# Side chains at the interface of a minibinder and FliJ

The target is the flagellar FliJ protein from Treponema.

Target sequence: MKKFEFSMDKILDLRRFEQKQAEGELGKINSQIAALQNQLKEIAASHARVVEQGRGCKDFSFISQSQQYFTLLDAKKEELFKQIAELEIIADQRRQAVKEAMQKVKVLEKLREKKFNQWKEDVLKEEETEAEDIVTSRFGFKE

Starting minibinder sequence: MSPVLRDSIAIVIKAHPAGFSKDQLRRLFRRLERRIYREMPDKDGARKSVSILRKILNTILSN

Here is the predicted structure of the unmutated complex.
Amino acid sequence: MKKFEFSMDKILDLRRFEQKQAEGELGKINSQIAALQNQLKEIAASHARVVEQGRGCKDFSFISQSQQYFTLLDAKKEELFKQIAELEIIADQRRQAVKEAMQKVKVLEKLREKKFNQWKEDVLKEEETEAEDIVTSRFGFKE
Amino acid sequence: MSPVLRDSIAIVIKAHPAGFSKDQLRRLFRRLERRIYREMPDKDGARKSVSILRKILNTILSN
């Protein structure tokens, strides 16, 4: 029985591997951004806690120390925003690489599907020819 | 990176400690968006640059 074989299966496997690598690289960048965003959330929580501790407070020493701390938190937030911005630029480059790798896989998958459908038609045609030969042989049907 | 995108990112990041409100930051973003489309020769590159700037603004507005 004739088997379906696609001559570019090894190339298709290579393109799928390249797609997985590109996706992994994007995933690493997204994880770094998420970690920095979590640090921003921790800063917001720290700020909120100190604001709540000072509600209704008239102590100048506490107010002064809180304002110094808020200035420190703002500087750290600014640094985190810069780091996230740099990573977002890289992430956009990685997203483009993933898109290109996916398109290369899609092209070969469509070609493989086309070749498979053609192979199915060839198998059906061979079965019809064999049935016709059996009828002719068994009945001595003219020539 | 395009110079206009780099400058726009710096402006948005610096506006937060300068005391810009959320509405002021959104208005600043719309002005920077128009500037990016005006100054960048590649419309596809401008669209990507605005997308990056919007993500940074959204991060700032959430924090």

All structures and effects described here come from computational prediction, and no binding has been measured.

## The binder helices facing target residues 85 to 95

How does the binder mutation Ile9Tyr affect predicted affinity for the target?

Result: Predicted affinity decreases sharply. In the starting design, Ile9 on helix 1 only grazes target Ala85 and Ile89. With tyrosine, the binder has no reliable placement on the target. The light original contact does not explain so large a loss, though there may be too little room for a ring. The starting sequence remains the working design.

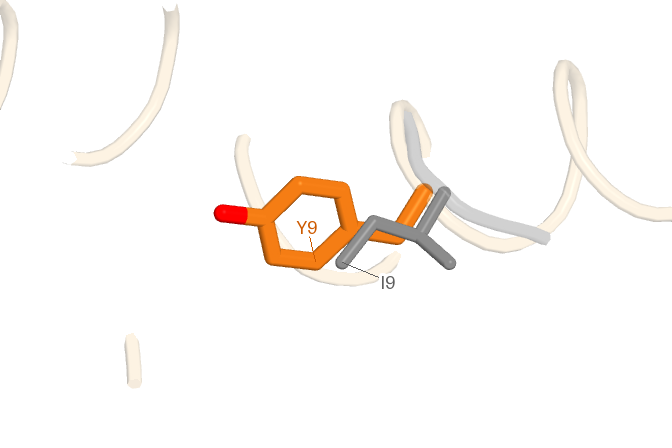
Ile9Tyr, with the old binder overlaid on the new pose, the old side chain gray and the new one orange; target residues, blue in close-ups, are too distant to appear here. Dashes in these pictures mark polar contacts in a single prediction; the text goes by what most predictions agree on, which may be fewer bonds.

What is the verdict on Lys55Gly?

Result: Strongly detrimental to predicted binding. Binder Lys55, on helix 3, rests against target Glu88, close to the like charge of target Arg95. The mutant yields no convincing complex. Glycine removes the side chain and tends to destabilize helices, and these costs probably outweigh any relief from repulsion.

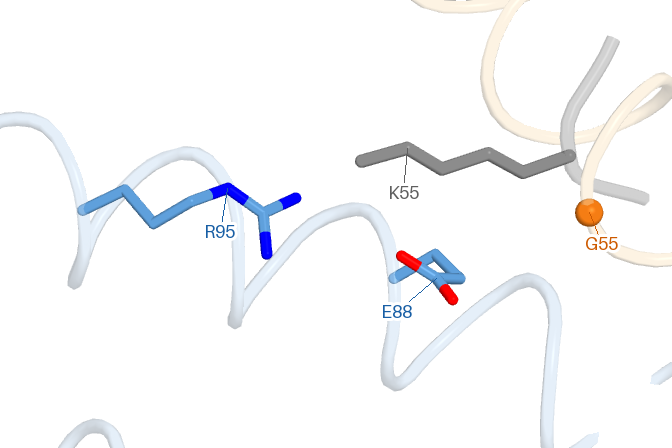
Lys55Gly, shown with target Glu88 and Arg95.

Would Ile9Trp tighten or loosen the modelled grip on the target?

Result: Loosen it greatly. The faint contact of Ile9 with target Ala85 and Ile89 gives way to an uncertain binding mode. Both tyrosine and tryptophan fare badly here, which suggests that this position needs a compact side chain.

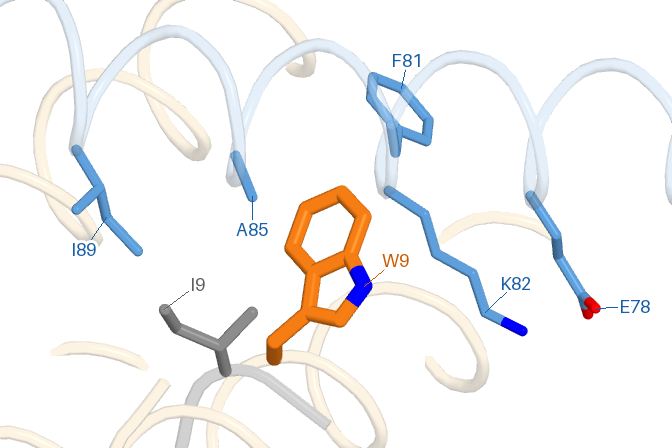
Ile9Trp, shown with target Glu78, Phe81, Lys82, Ala85 and Ile89.

## Along the target helix from Asp74 to Ile89

Relative to the working design, would Pro17Ile be expected to raise or lower binding?

Result: Raise it, most likely. Pro17, on binder helix 1, has no consistent contact with the target, whereas Ile17 lies against target Asp74, Lys77 and Glu78. Although these residues are charged, the carbon portions of their side chains offer a plausible surface for isoleucine. Replacing proline may also steady the helix.

Elsewhere, binder Lys14 loses its packing against target Glu78, and the backbone of binder Asn63 loses a hydrogen bond to target Lys77. The design improves despite these losses, and Pro17Ile joins the working design.

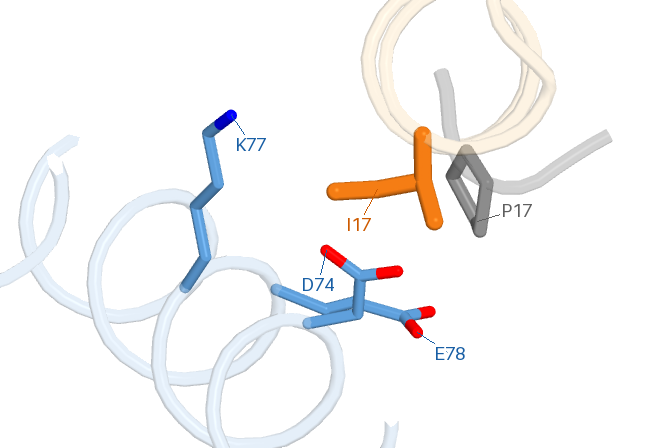
Pro17Ile, shown with target Asp74, Lys77 and Glu78.

Does Lys14Ile reduce the binder's predicted affinity?

Result: Yes, it reduces it. Lys14 on helix 1 forms a salt bridge with target Glu78, while the shorter, uncharged isoleucine finds no lasting partner. The missing charge pair is the likely cause, and Lys14 stays.

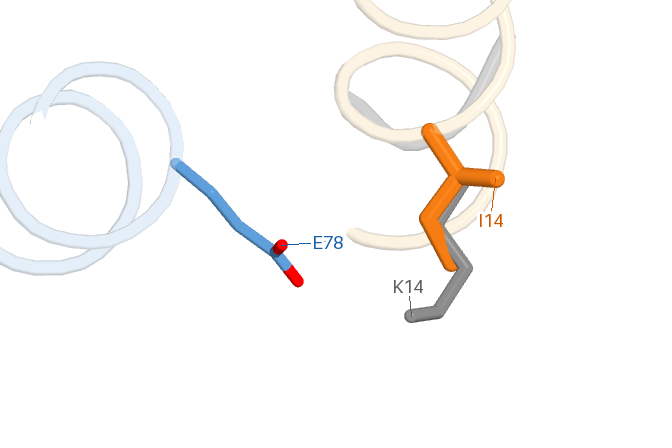
Lys14Ile, shown with target Glu78.

What effect does Ile13Met have on computed affinity?

Result: It decreases steeply. Ile13 on helix 1 sits against target Glu78 and Phe81, and with methionine the binder cannot be placed with confidence. Methionine is also hydrophobic, but it is longer, unbranched and more flexible, so the site seems to depend on the shape of isoleucine.

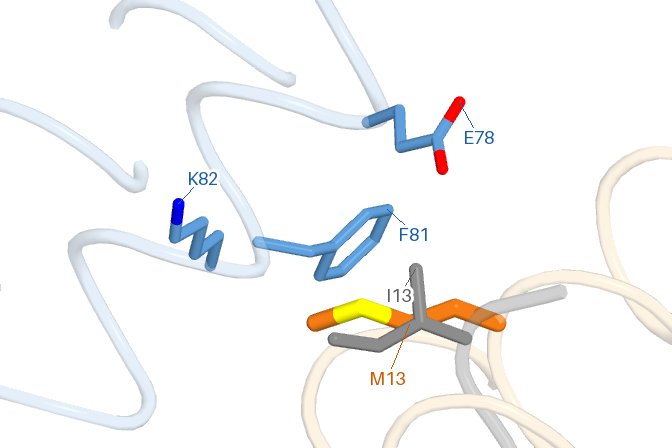
Ile13Met, shown with target Glu78, Phe81 and Lys82.

How should Ile52Lys be judged?

Result: Highly detrimental in the prediction. Ile52 on helix 3 makes a hydrophobic contact with target Ile89, and no dependable complex emerges with lysine. A charged group is costly to withdraw from water, which probably makes lysine a poor match for this nonpolar spot, even with acidic target residues nearby.

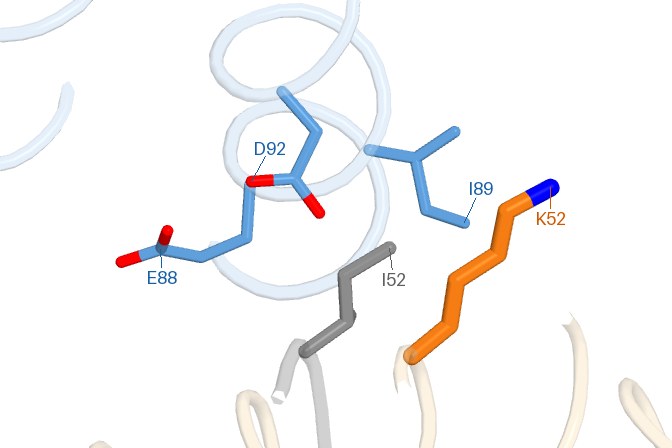
Ile52Lys, shown with target Glu88, Ile89 and Asp92.

Would Ile13Glu tighten or loosen the predicted hold on FliJ?

Result: Loosen it, by a wide margin. Isoleucine touches target Glu78 and Phe81, but the glutamate mutant has no well-defined position on the target. In the original arrangement, it would bring a negative charge near Glu78 and take nonpolar surface away from Phe81. Either could contribute.

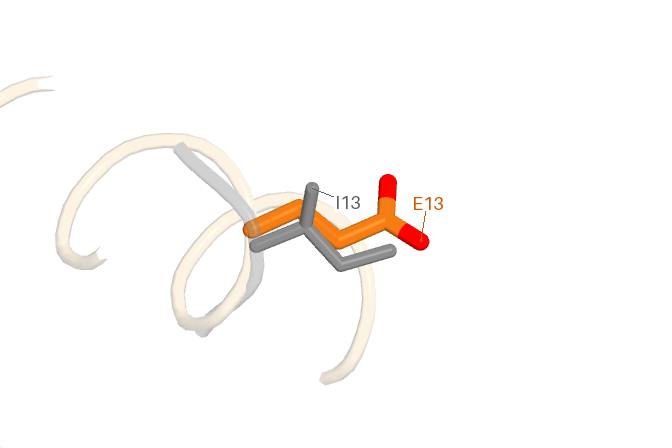
Ile13Glu, with the old binder overlaid on the new pose and no target residue near enough to draw.

Compared with the working design, is Ile17Tyr expected to raise or lower binding?

Result: Lower it, most likely by a lot. Binder Ile17 fits against target Asp74, Lys77 and Glu78, whereas tyrosine leaves the docking uncertain. Its hydroxyl could in principle bond to these polar residues, but the long, rigid ring may not fit among them.

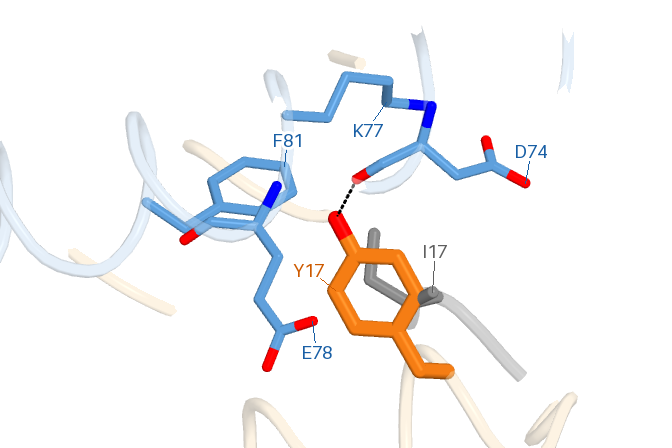
Ile17Tyr, shown with target Asp74, Lys77, Glu78 and Phe81.

Does Ile17Trp reduce modelled affinity for the target?

Result: Yes, severely. No trustworthy arrangement replaces the contacts of isoleucine with target Asp74, Lys77 and Glu78. Taken together, the variants at position 17 suggest room for a medium-sized aliphatic group but not for a large aromatic one. Ile17 stays.

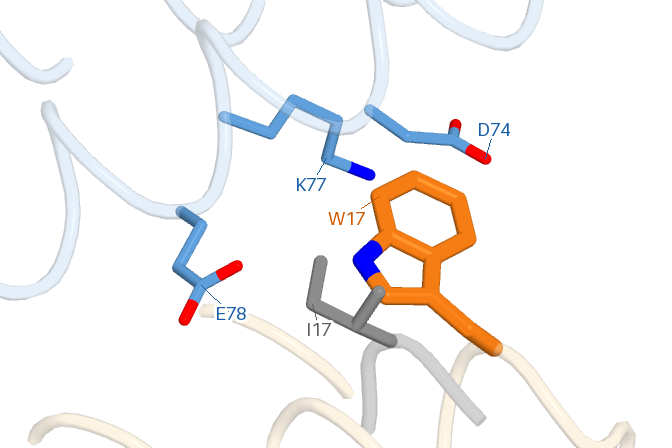
Ile17Trp, shown with target Asp74, Lys77 and Glu78.

What happens to predicted affinity with Ile13Gln?

Result: It decreases greatly. Once the isoleucine facing target Glu78 and Phe81 is replaced, the binder again lacks a credible placement. Glutamine and methionine are both neutral, so charge alone cannot account for the losses at position 13. All three replacements are longer and more flexible than isoleucine, which points to a need for its compact, branched, nonpolar form.

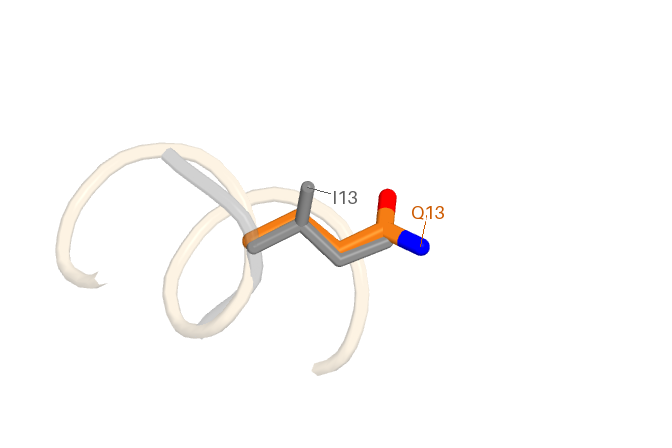
Ile13Gln, with the old binder overlaid on the new pose and no target residue within drawing range.

## Charged positions on binder helix 3

What is the verdict on Asp44Glu?

Result: Neutral for predicted binding. Neither aspartate nor glutamate at this helix 3 position keeps up any contact with the target. The mutation preserves the charge and adds one methylene group, apparently where FliJ is indifferent to it. The working design keeps Asp44.

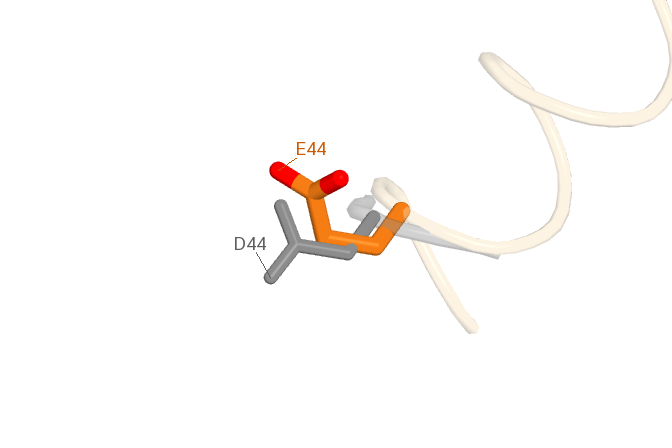
Asp44Glu, with no target residue close enough to show.

Would Lys55Asp tighten or loosen the computed grip?

Result: Loosen it drastically. Binder Lys55 leans on target Glu88 near target Arg95, and the aspartate mutant gives no reliable complex. A negative charge might seem a good partner for Arg95, but it could also repel Glu88. Like glycine, aspartate lacks the reach of lysine and is less suited to a helix, which may explain both losses.

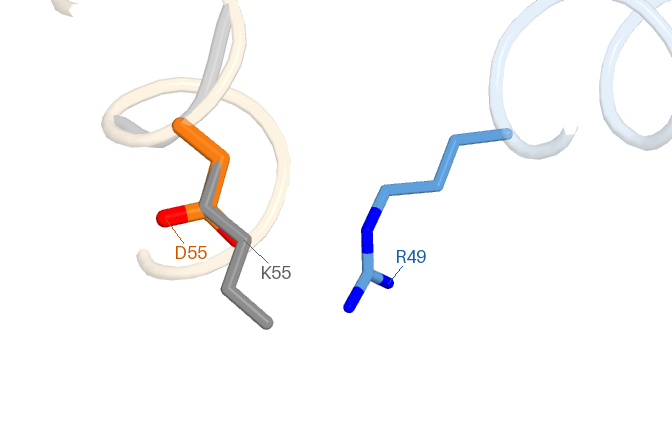
Lys55Asp, with the old binder overlaid on the new pose and target Arg49 drawn.

Relative to the working design, should Lys48Arg raise or lower predicted binding?

Result: Raise it, most likely. Lys48 on helix 3 only brushes target Asp92 and Gln96. Arginine forms a salt bridge with Asp92 and settles against Gln96. Since the charge is unchanged, the gain probably comes from its longer reach and broad guanidinium group. Lys48Arg is carried forward with Pro17Ile.

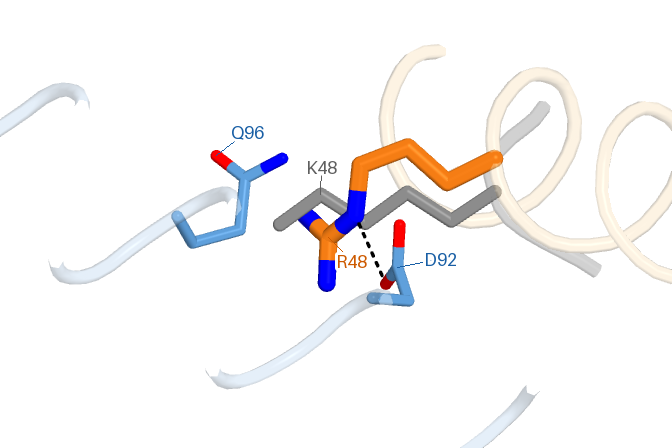
Lys48Arg, shown with target Asp92 and Gln96.

## The binder's C-terminal end

Does Ile60Ala reduce the binder's predicted affinity?

Result: No, it raises it. Position 60 on helix 3 touches target Phe81 as either isoleucine or alanine, and in the mutant, binder Ile56 gains a contact with target Ile84. The smaller side chain may let the helix seat more closely, and alanine also favors helical structure. Ile60Ala enters the working design.

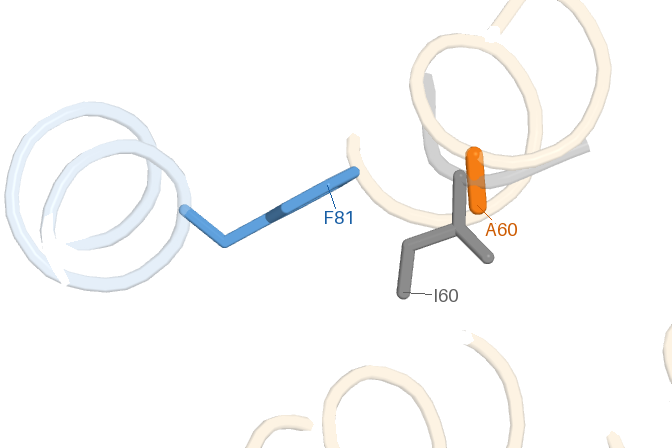
Ile60Ala, shown with target Phe81.

How does Asn63Val affect computed affinity?

Result: There is no discernible effect. In the working design, Asn63 in the binder's terminal loop touches target Leu40 and hydrogen bonds to the backbone of target Lys41, while its own backbone once more bonds to target Lys77. Valine loses both hydrogen bonds but nestles against Leu40 and Lys41. Nonpolar contact seems to compensate roughly for the polar bonds, and Asn63 is retained.

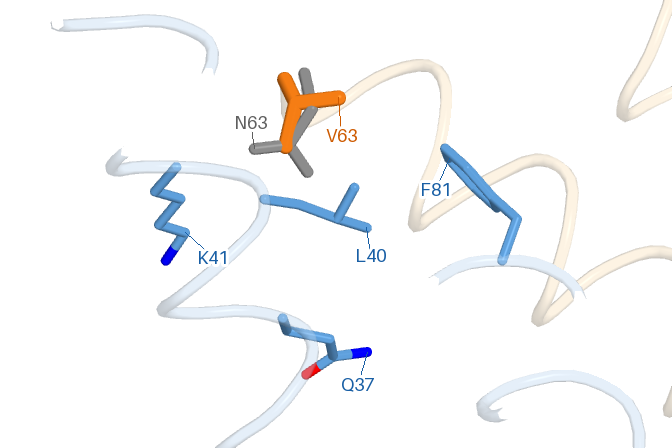
Asn63Val, shown with target Gln37, Leu40, Lys41 and Phe81.

## The target surface from Glu88 to Gln96

How should Lys55Arg be judged?

Result: Neutral in the prediction. Arginine keeps the contact with target Glu88 and adds one with target Arg95, although their like charges remain close. Meanwhile, binder Ile56 loses touch with target Ile84. These changes may cancel, and either long, basic side chain appears acceptable. The working design keeps Lys55.

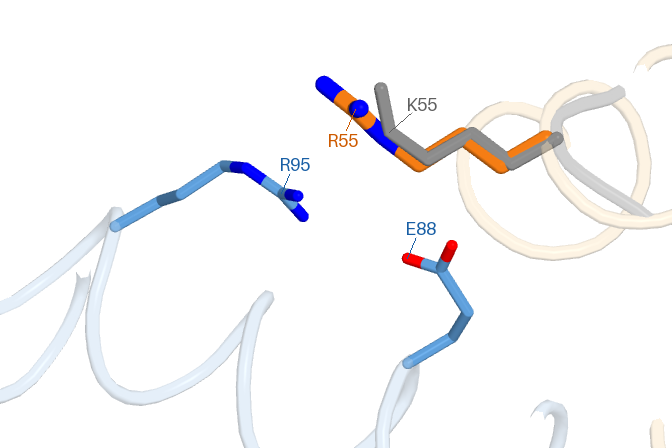
Lys55Arg, shown with target Glu88 and Arg95.

Would Arg48Met tighten or loosen the predicted grip on the target?

Result: Loosen it. Binder Arg48 lies against target Asp92 and Gln96 and forms a salt bridge with Asp92, whereas methionine only skims both. Lysine also makes little contact here, so the site seems to reward positive charge combined with the reach of arginine. Arg48 stays.

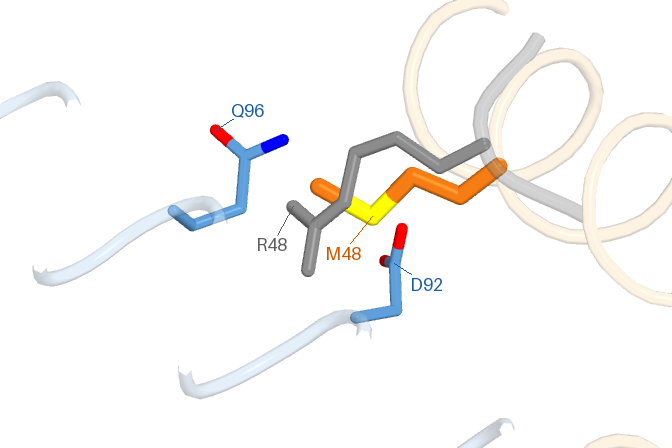
Arg48Met, shown with target Asp92 and Gln96.

## The whole interface

The best design overall carries Pro17Ile, Lys48Arg and Ile60Ala. It is predicted to bind far better than the starting design, and its interface is modelled with confidence.

Final minibinder sequence: MSPVLRDSIAIVIKAHIAGFSKDQLRRLFRRLERRIYREMPDKDGARRSVSILRKILNTALSN

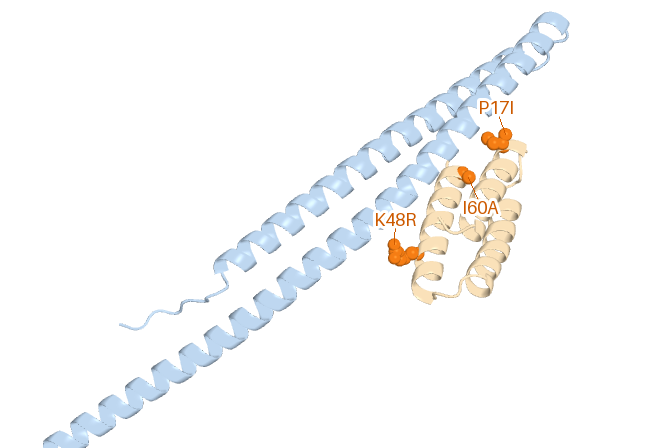
The whole final complex, with the target pale blue, the binder pale orange and the side chains from Pro17Ile, Lys48Arg and Ile60Ala as orange spheres.

The predictions favor compact aliphatic side chains over the target's hydrophobic strip of Phe81, Ile84, Ala85 and Ile89. Binder Ile9, Ile13, Ile52 and Ile56 cover this strip, and the smaller alanine is preferred to isoleucine at position 60. Isoleucine also suits binder position 17, against target Asp74, Lys77 and Glu78.

Around the strip, they favor long, basic side chains facing the target's acidic residues: binder Lys14 for target Glu78, binder Arg48 for target Asp92, and lysine or arginine at binder position 55 for target Glu88. Binder His16 and Thr59 add hydrogen bonds to target Lys77 and Gln37, respectively, but no mutant tests them or Ile56. Binder position 44 tolerates glutamate, and position 63 tolerates valine.

On the binder, the predictions favor avoiding large aromatic rings at positions 9 and 17, longer and more flexible side chains at 13, lysine at 52, glycine or aspartate at 55, and nonpolar replacements for the salt-bridging residues at 14 and 48.